# Tuning a minibinder against the flagellar protein FlgN

The surface this binder covered on FlgN, a flagellar protein from a Bacillota bacterium, was a long and mostly helical one. Leucines, isoleucines, valines and alanines supplied nonpolar patches, interspersed with charged and polar side chains. The starting design, a 66-residue minibinder, laid two helices against it.

FlgN sequence: MLWQQLEQALAAEVELLGRTVDLAERKQRALTTNRVAELEALLPEEEQLASELQALEFELTGIASQLAGKIGVRTLEEVINSPACPRPAALGQLFEQMVIRLASLQQLNGQNRLLIEQALQFIDYSLRVIVSSPEDPAYDAEGRTSQKAKPRLLDRKL

Starting binder: MEELIEKNEEEYKRMKPFFKSLMRYVKENKGNNEFPPEGIKLAYLLYKLYKRDFKISKIILRSALR

The two are predicted to dock like this:
Amino acid sequence: MLWQQLEQALAAEVELLGRTVDLAERKQRALTTNRVAELEALLPEEEQLASELQALEFELTGIASQLAGKIGVRTLEEVINSPACPRPAALGQLFEQMVIRLASLQQLNGQNRLLIEQALQFIDYSLRVIVSSPEDPAYDAEGRTSQKAKPRLLDRKL
Amino acid sequence: MEELIEKNEEEYKRMKPFFKSLMRYVKENKGNNEFPPEGIKLAYLLYKLYKRDFKISKIILRSALR
Repeated sequence: MLWQQLEQALAAEVELLGRTVDLAERKQRALTTNRVAELEALLPEEEQLASELQALEFELTGIASQLAGKIGVRTLEEVINSPACPRPAALGQLFEQMVIRLASLQQLNGQNRLLIEQALQFIDYSLRVIVSSPEDPAYDAEGRTSQKAKPRLLDRKL
Repeated sequence: MEELIEKNEEEYKRMKPFFKSLMRYVKENKGNNEFPPEGIKLAYLLYKLYKRDFKISKIILRSALR
């Protein structure tokens, strides 16, 4: 029963990670093409997936910890590779897919956060220049001319 | 892996004051007609998306340690 619960939770995790990767790819496309309406649509979808992912990760961690304790190992990988595993090929494949999708998602989220940071820095610069009177910005709140505050990152609108 | 968790937390800590500073600047200039509301809305949207990416990354990194 605990092994069956592990397999079911792991399969659900793999599927959910796949949906999350797809959403991260949509987000990246929307960020790089400035599709504000698509970014707005992504907010509730991402919140739902994050909630589902967190609940499932909690469940999976609990099941994996119980099996690891019974077998005398420390990790999910060790649990699946133990002689006690009744379905080593099936669980091994699910674990491998989980690892691949986790790695993809880490990379995509890192790329998306960098794109968001760049966009936010551009917006911050633009707003401060407009409000600080761009024609004569000799003394902004930072005590320097805004001509020197023009970020190279925000000028990379290619 | 623990290094990636630390880097993820440091990134969030760095960006949070930046957003707070931007929102404070917006509030202090609320009556300024030169202040474009579309840029403010986009900044708010991007910050929400950033927070969600951080939350998901935190879950992912903890999962990888298991």

The structures and binding effects described here were all computed rather than measured. Each candidate was made from the best design so far, called the baseline, and compared with it.

## E11D and L22R

The predicted outcome of E11D with L22R was a loss of affinity, so the baseline stayed.

Both mutations sat in the binder's first helix. Asp11 kept the salt bridge that Glu11 had made with target Arg113, and Arg22 added a salt bridge to the packing that Leu22 had made against target Asp124. Nearby, however, binder Ser21 and Tyr25 let go of target Arg128, and binder Asn29 left target Val131. Those losses may have outweighed the new charge pair.

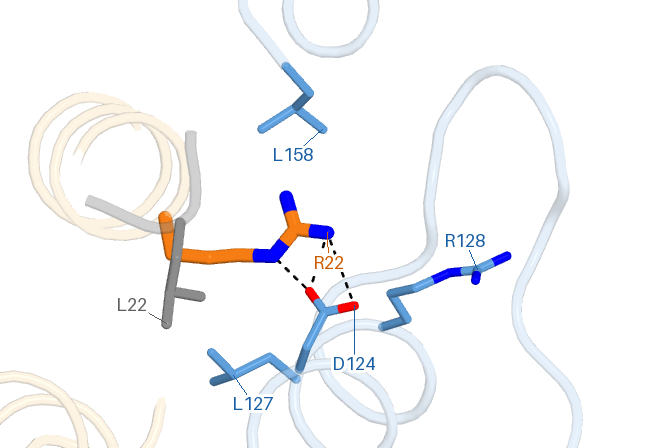
L22R near target Asp124, Leu127 and Arg128, with the old side chain in gray, the new one in orange and target residues in blue. Dashes in these pictures mark polar contacts in a single prediction; the discussion ignores those that don't recur across predictions.

## E11S and L49Y

E11S with L49Y appeared to impair predicted binding severely, and the candidate was dropped.

Binder Glu11 had paired with target Arg113, while Leu49, in the second helix, had rested on target Leu39 and Leu43. The mutant could not be placed reliably on FlgN, leaving no new contacts to inspect. A larger, more polar tyrosine might fit poorly against those leucines, but its effect could not be separated from the serine's.

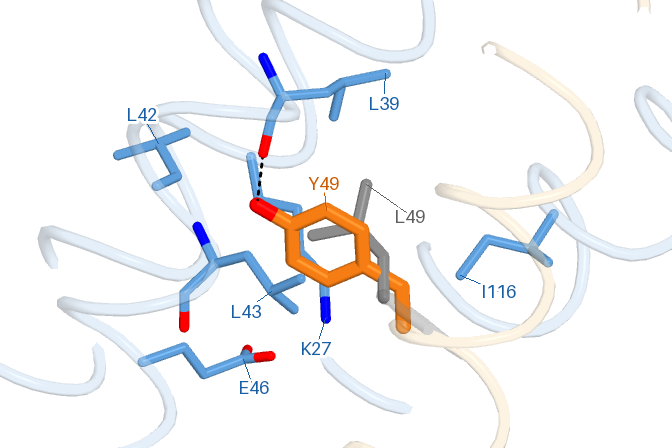
L49Y among target Lys27, Leu39, Leu43 and Ile116.

## L45M and I60V

Against the baseline, L45M with I60V was predicted to leave binding about the same, and neither mutation was kept.

In the binder's second helix, Met45 retained leucine's contacts with target Leu39 and Glu40 and also reached Leu43. Binder Val60, a carbon smaller than isoleucine, still met target Leu102 and Leu105. Both swaps preserved nonpolar packing, which probably explains why they were tolerated.

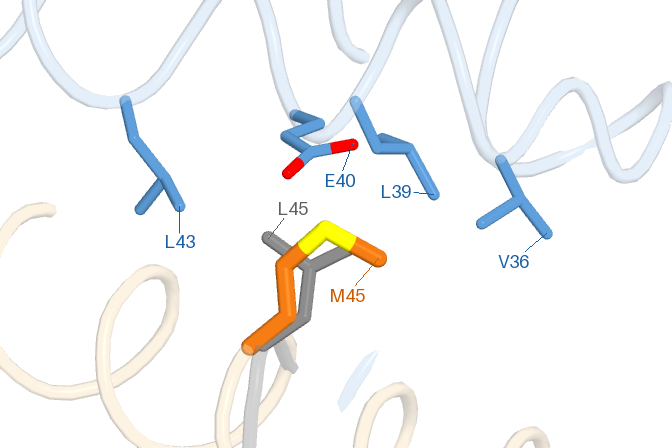
L45M beside target Leu39, Glu40 and Leu43.

## S21Y and L46M

With S21Y and L46M, predicted binding deteriorated, and the baseline stood.

Binder Ser21 had hydrogen-bonded to target Arg128, whereas Tyr21 lay against target Pro151. Binder Met46 kept leucine's patch of target Ile116, Ala119 and Leu120 and added Leu31. Meanwhile, the first helix lost packing against target Asp124, Arg128 and Val131, a plausible source of the decline, though neither mutation was tested alone.

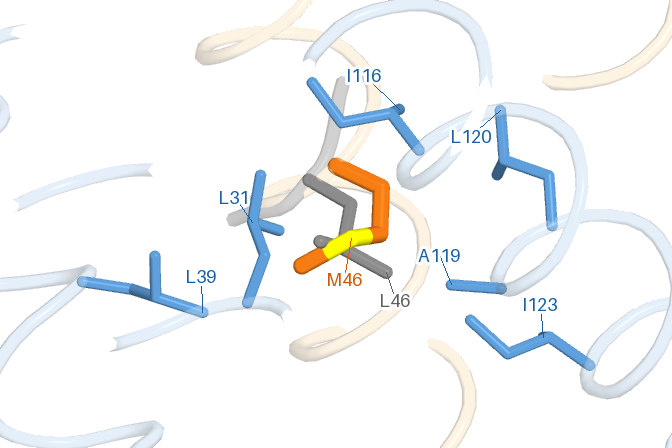
L46M with target Leu31, Ile116, Ala119 and Leu120.

## I59W and I60Q

Introducing I59W and I60Q greatly weakened modelled binding, and both were discarded.

Late in the second helix, binder Ile59 had covered target Leu53, Gln54 and Glu57, and binder Ile60 had sat against target Leu102 and Leu105. No trustworthy arrangement of the mutant complex emerged. Tryptophan's bulk, the cost of burying glutamine's polar amide among leucines, or both could have been responsible.

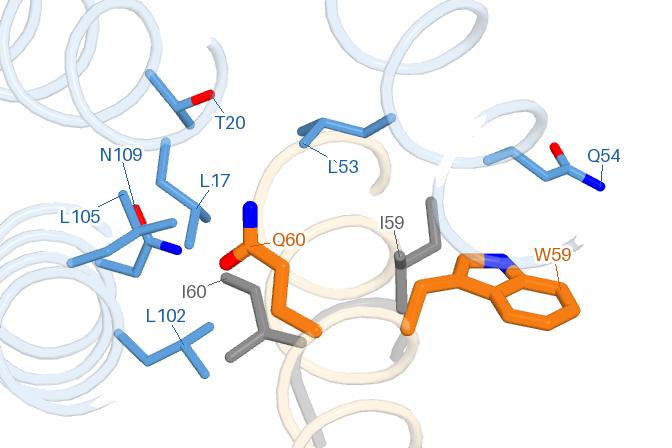
I59W and I60Q near target Leu53, Gln54, Leu102 and Leu105.

## L45H and I56Y

In the L45H and I56Y mutant, predicted binding was sharply diminished, so the baseline remained.

Binder Leu45 had contacted target Leu39 and Glu40, and binder Ile56 had contacted target Glu46 and Ala50. The new binding geometry was too uncertain to interpret. Both mutations replaced aliphatic side chains with rigid, more polar rings, which may have been hard to accommodate between closely packed helices.

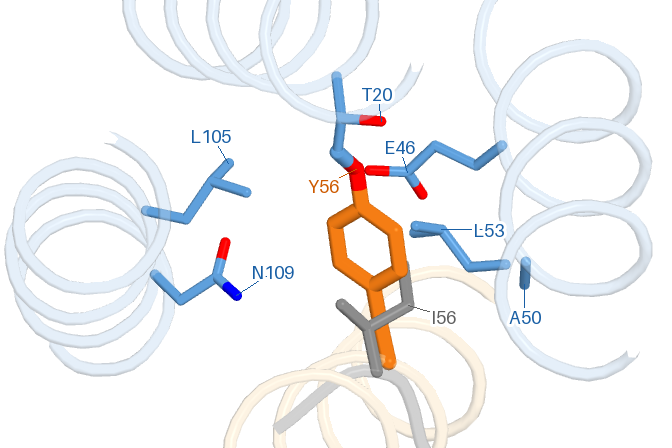
I56Y with target Thr20, Glu46, Ala50 and Leu53.

## M1L and I60W

For M1L with I60W, the predicted outcome was a large loss of affinity, and the candidate was set aside.

Again the binder had no dependable placement. Its Met1 had made no lasting contact with FlgN, so suspicion fell mainly on position 60, where tryptophan may have been too large for the space beside target Leu102 and Leu105. The paired mutations left that unproven.

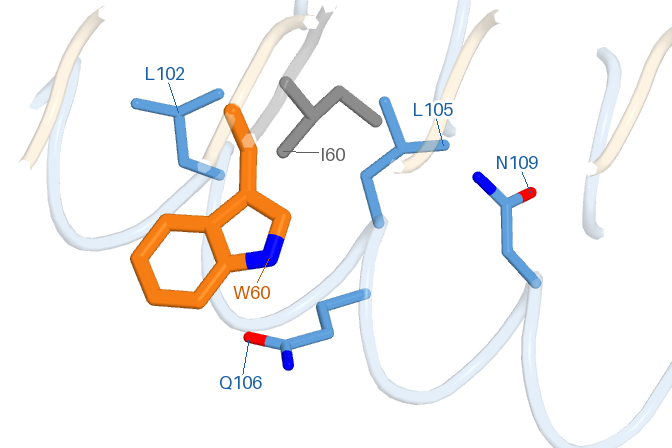
I60W facing target Leu102, Leu105, Gln106 and Asn109.

## L42K

L42K appeared to improve binding in the prediction, and this candidate became the baseline.

Binder Leu42, early in the second helix, had packed against target Val36 and Ile123. Lysine kept that packing and added a hydrogen bond to Asn34, in a target loop. Its hydrocarbon stem can stand in for leucine while its amino group reaches a polar partner, the likely reason this single mutation helped.

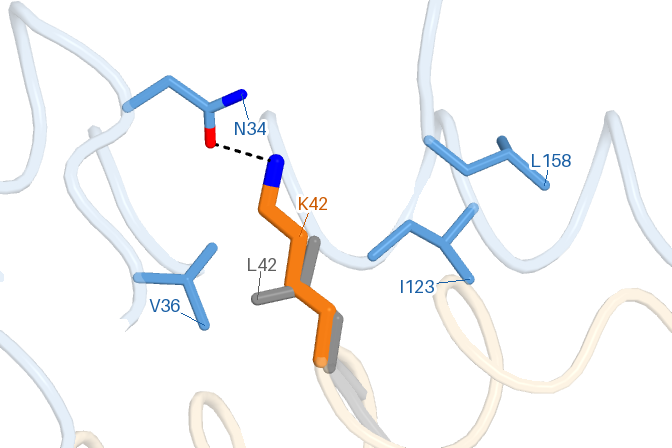
L42K beside target Asn34, Val36 and Ile123.

## E11N and G39L

Against the new baseline, E11N with G39L was predicted to make a better binder, and both were carried forward.

Gly39, in the binder's second helix, had only grazed target Ile123 and Leu158. Leucine there packed against target Ile123 and Leu127, and binder Ile40 also reached Leu127. Binder Asn11 gave up glutamate's salt bridge to target Arg113, but also removed a negative charge close to target Glu117, which it only brushed. Added nonpolar burial and reduced repulsion could each have contributed.

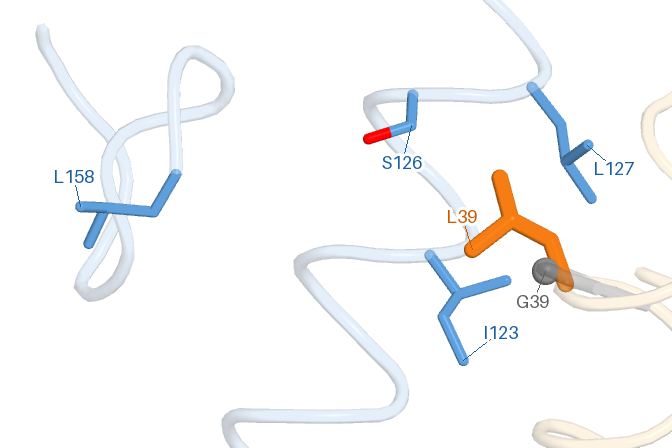
G39L near target Ile123, Ser126 and Leu127.

## Y25I and S57T

With Y25I and S57T, computed binding improved over the baseline, and the pair was kept.

Binder Ile25 stayed on target Arg128 but lacked tyrosine's contact with Val131. Around it, binder Leu22 gained target Ile123 and Leu127, and binder Val26 also met Leu127. In the second helix, Thr57 hydrogen-bonded to target Asn109 and Arg113, where the baseline's serine had reached only Arg113. Binder Pro36, Ile40 and Ile56 lost some packing, but a closer fit of the first helix, the added hydrogen bonding, or both apparently more than compensated.

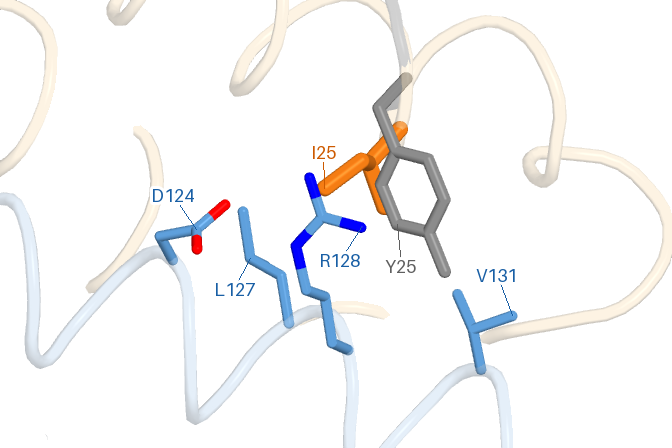
Y25I with target Leu127, Arg128 and Val131.

## D53N and I60V

D53N and I60V left modelled binding essentially as it was, and were not adopted.

Binder Asp53 had only skimmed the target in this baseline, whereas Asn53 packed against target Asn109 and hydrogen-bonded to its backbone. Binder Val60 held target Leu102 and Leu105 but lost Gln106. Elsewhere, binder Ser21 gained a hydrogen bond to target Arg128 while binder Asn8 lost its bond to target Arg113. These and other exchanges seemed to cancel.

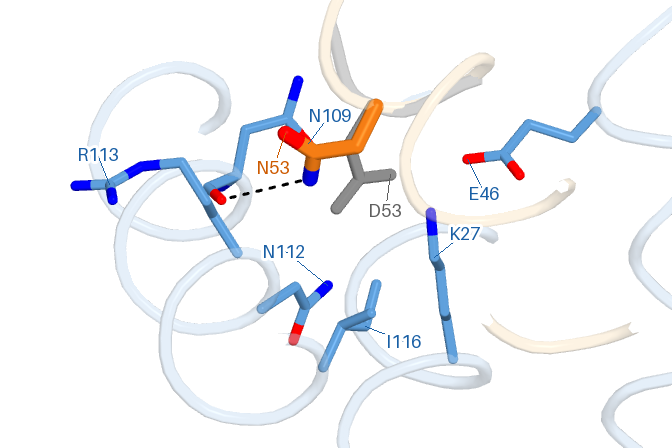
D53N among target Lys27, Asn109, Asn112 and Arg113.

## R66M

In the R66M mutant, predicted binding was roughly preserved, and the baseline kept its arginine.

At the binder's C-terminus, both residues packed against target Leu60 and Thr61 and made a backbone-to-backbone hydrogen bond with target Leu76. Methionine traded the salt bridge to target Glu57 for packing against Leu76, evidently a near-even exchange.

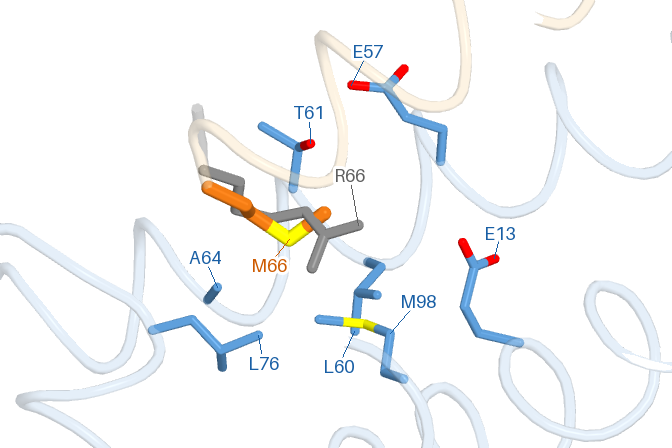
R66M near target Glu57, Leu60, Thr61 and Leu76.

## L4F and R52E

The prediction for L4F with R52E was a loss of affinity, and the candidate was dropped.

Binder position 4 hardly reached target Gln106 with either side chain. Binder Arg52 had lain against target Glu46 and Glu47, forming a salt bridge with the latter. Glu52 kept those neighbours but replaced attraction with like charge, making it the likelier culprit. Binder Leu22 and Val26 also lost packing around target Leu127.

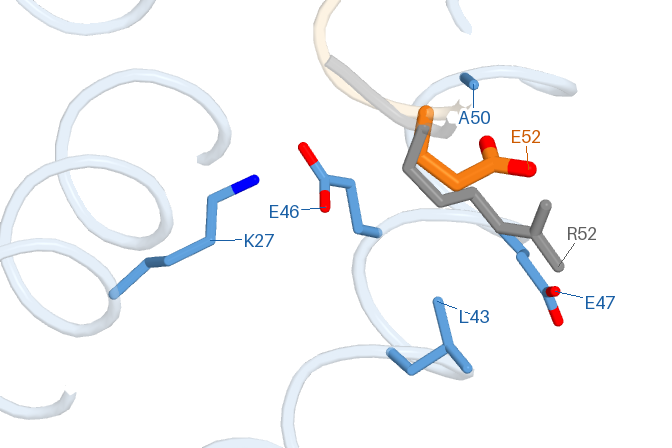
R52E beside target Leu43, Glu46 and Glu47.

## F18V and I56N

F18V with I56N appeared to impair computed binding, leaving the baseline in place.

In the first helix, binder Phe18 had spanned target Leu120, Gln121, Asp124 and Leu158, of which valine reached only Gln121 and Asp124. Binder Ile56 had packed against target Ala50, which asparagine scarcely touched. Both mutations removed nonpolar surface, so either could have contributed.

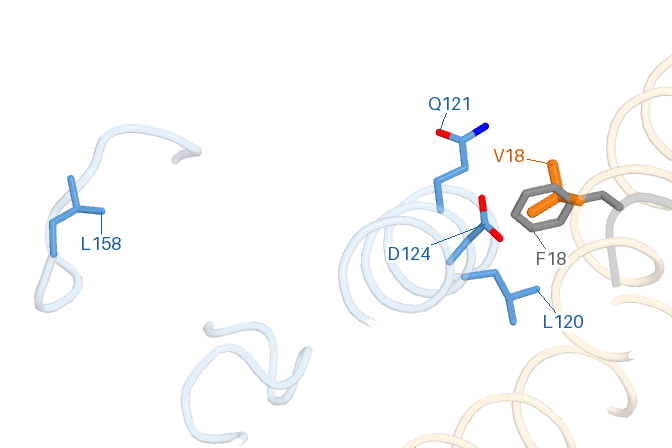
F18V with target Leu120, Gln121, Asp124 and Leu158.

## K48R

Against the baseline, K48R was predicted to leave affinity about unchanged, and lysine stayed.

Either residue at this second-helix position rested on target Leu43. Both offer a hydrocarbon stem and a positive tip, and arginine's larger head found no additional partner.

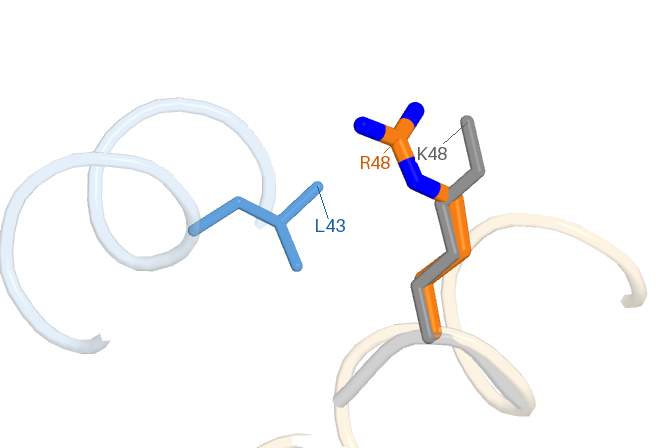
K48R next to target Leu43.

## L22R and K42M

With L22R and K42M, predicted binding deteriorated steeply, and neither was kept.

Binder Arg22 formed a salt bridge with target Asp124 but gave up leucine's packing against target Ile123 and Leu127. Binder Met42 touched target Asn34, Val36, Leu39 and Ile123 without lysine's hydrogen bond. The binder shifted as a whole, its Met15 leaving target Glu117 and its Phe18 leaving target Leu120 and Gln121. New contacts along the second helix apparently could not make up for this.

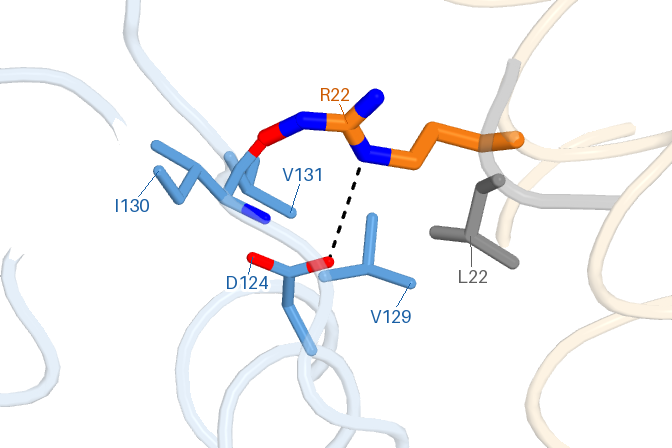
L22R near target Asp124, Ile130 and Val131, with the old binder overlaid on the new pose.

## The final design

The best design came from the Y25I and S57T candidate, which also carried L42K, E11N and G39L. It was predicted to bind far better than the start, with a confidently modelled interface.

Final binder: MEELIEKNEENYKRMKPFFKSLMRIVKENKGNNEFPPELIKKAYLLYKLYKRDFKITKIILRSALR

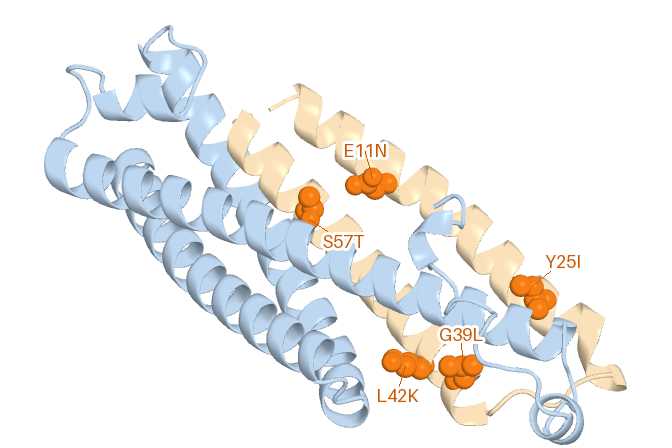
The final complex, with FlgN in pale blue, the binder in pale orange and side chains that differ from the start as orange spheres.

## What FlgN wants from a binder

The predictions favored nonpolar coverage of the target helix running from Ile116 to Val131. On the binder, that meant an aromatic Phe18 and aliphatic Leu22, Ile25, Leu39 and Leu46. Further along the interface, they favored medium-sized nonpolar side chains at binder positions 45, 49, 56, 59 and 60, with methionine tolerated at 45 and valine at 60. Most of these preferences were inferred from paired mutations.

Polar groups were favored where they found a partner while preserving packing. Binder Lys42 reaching target Asn34 was the clearest case. The best design also placed binder Thr57 by target Asn109 and Arg113, a positive Arg52 by target Glu47, and a neutral Asn11 near target Glu117. Binder positions 48 and 66 accepted the long side chains tried there.

The predictions argued against bulky rings or polar replacements along the second helix's aliphatic face, shrinking binder Phe18, and a negative charge at binder position 52. Both candidates with arginine at position 22 gained a salt bridge yet lost predicted affinity, suggesting that on this surface a new charge pair is a poor trade for close packing.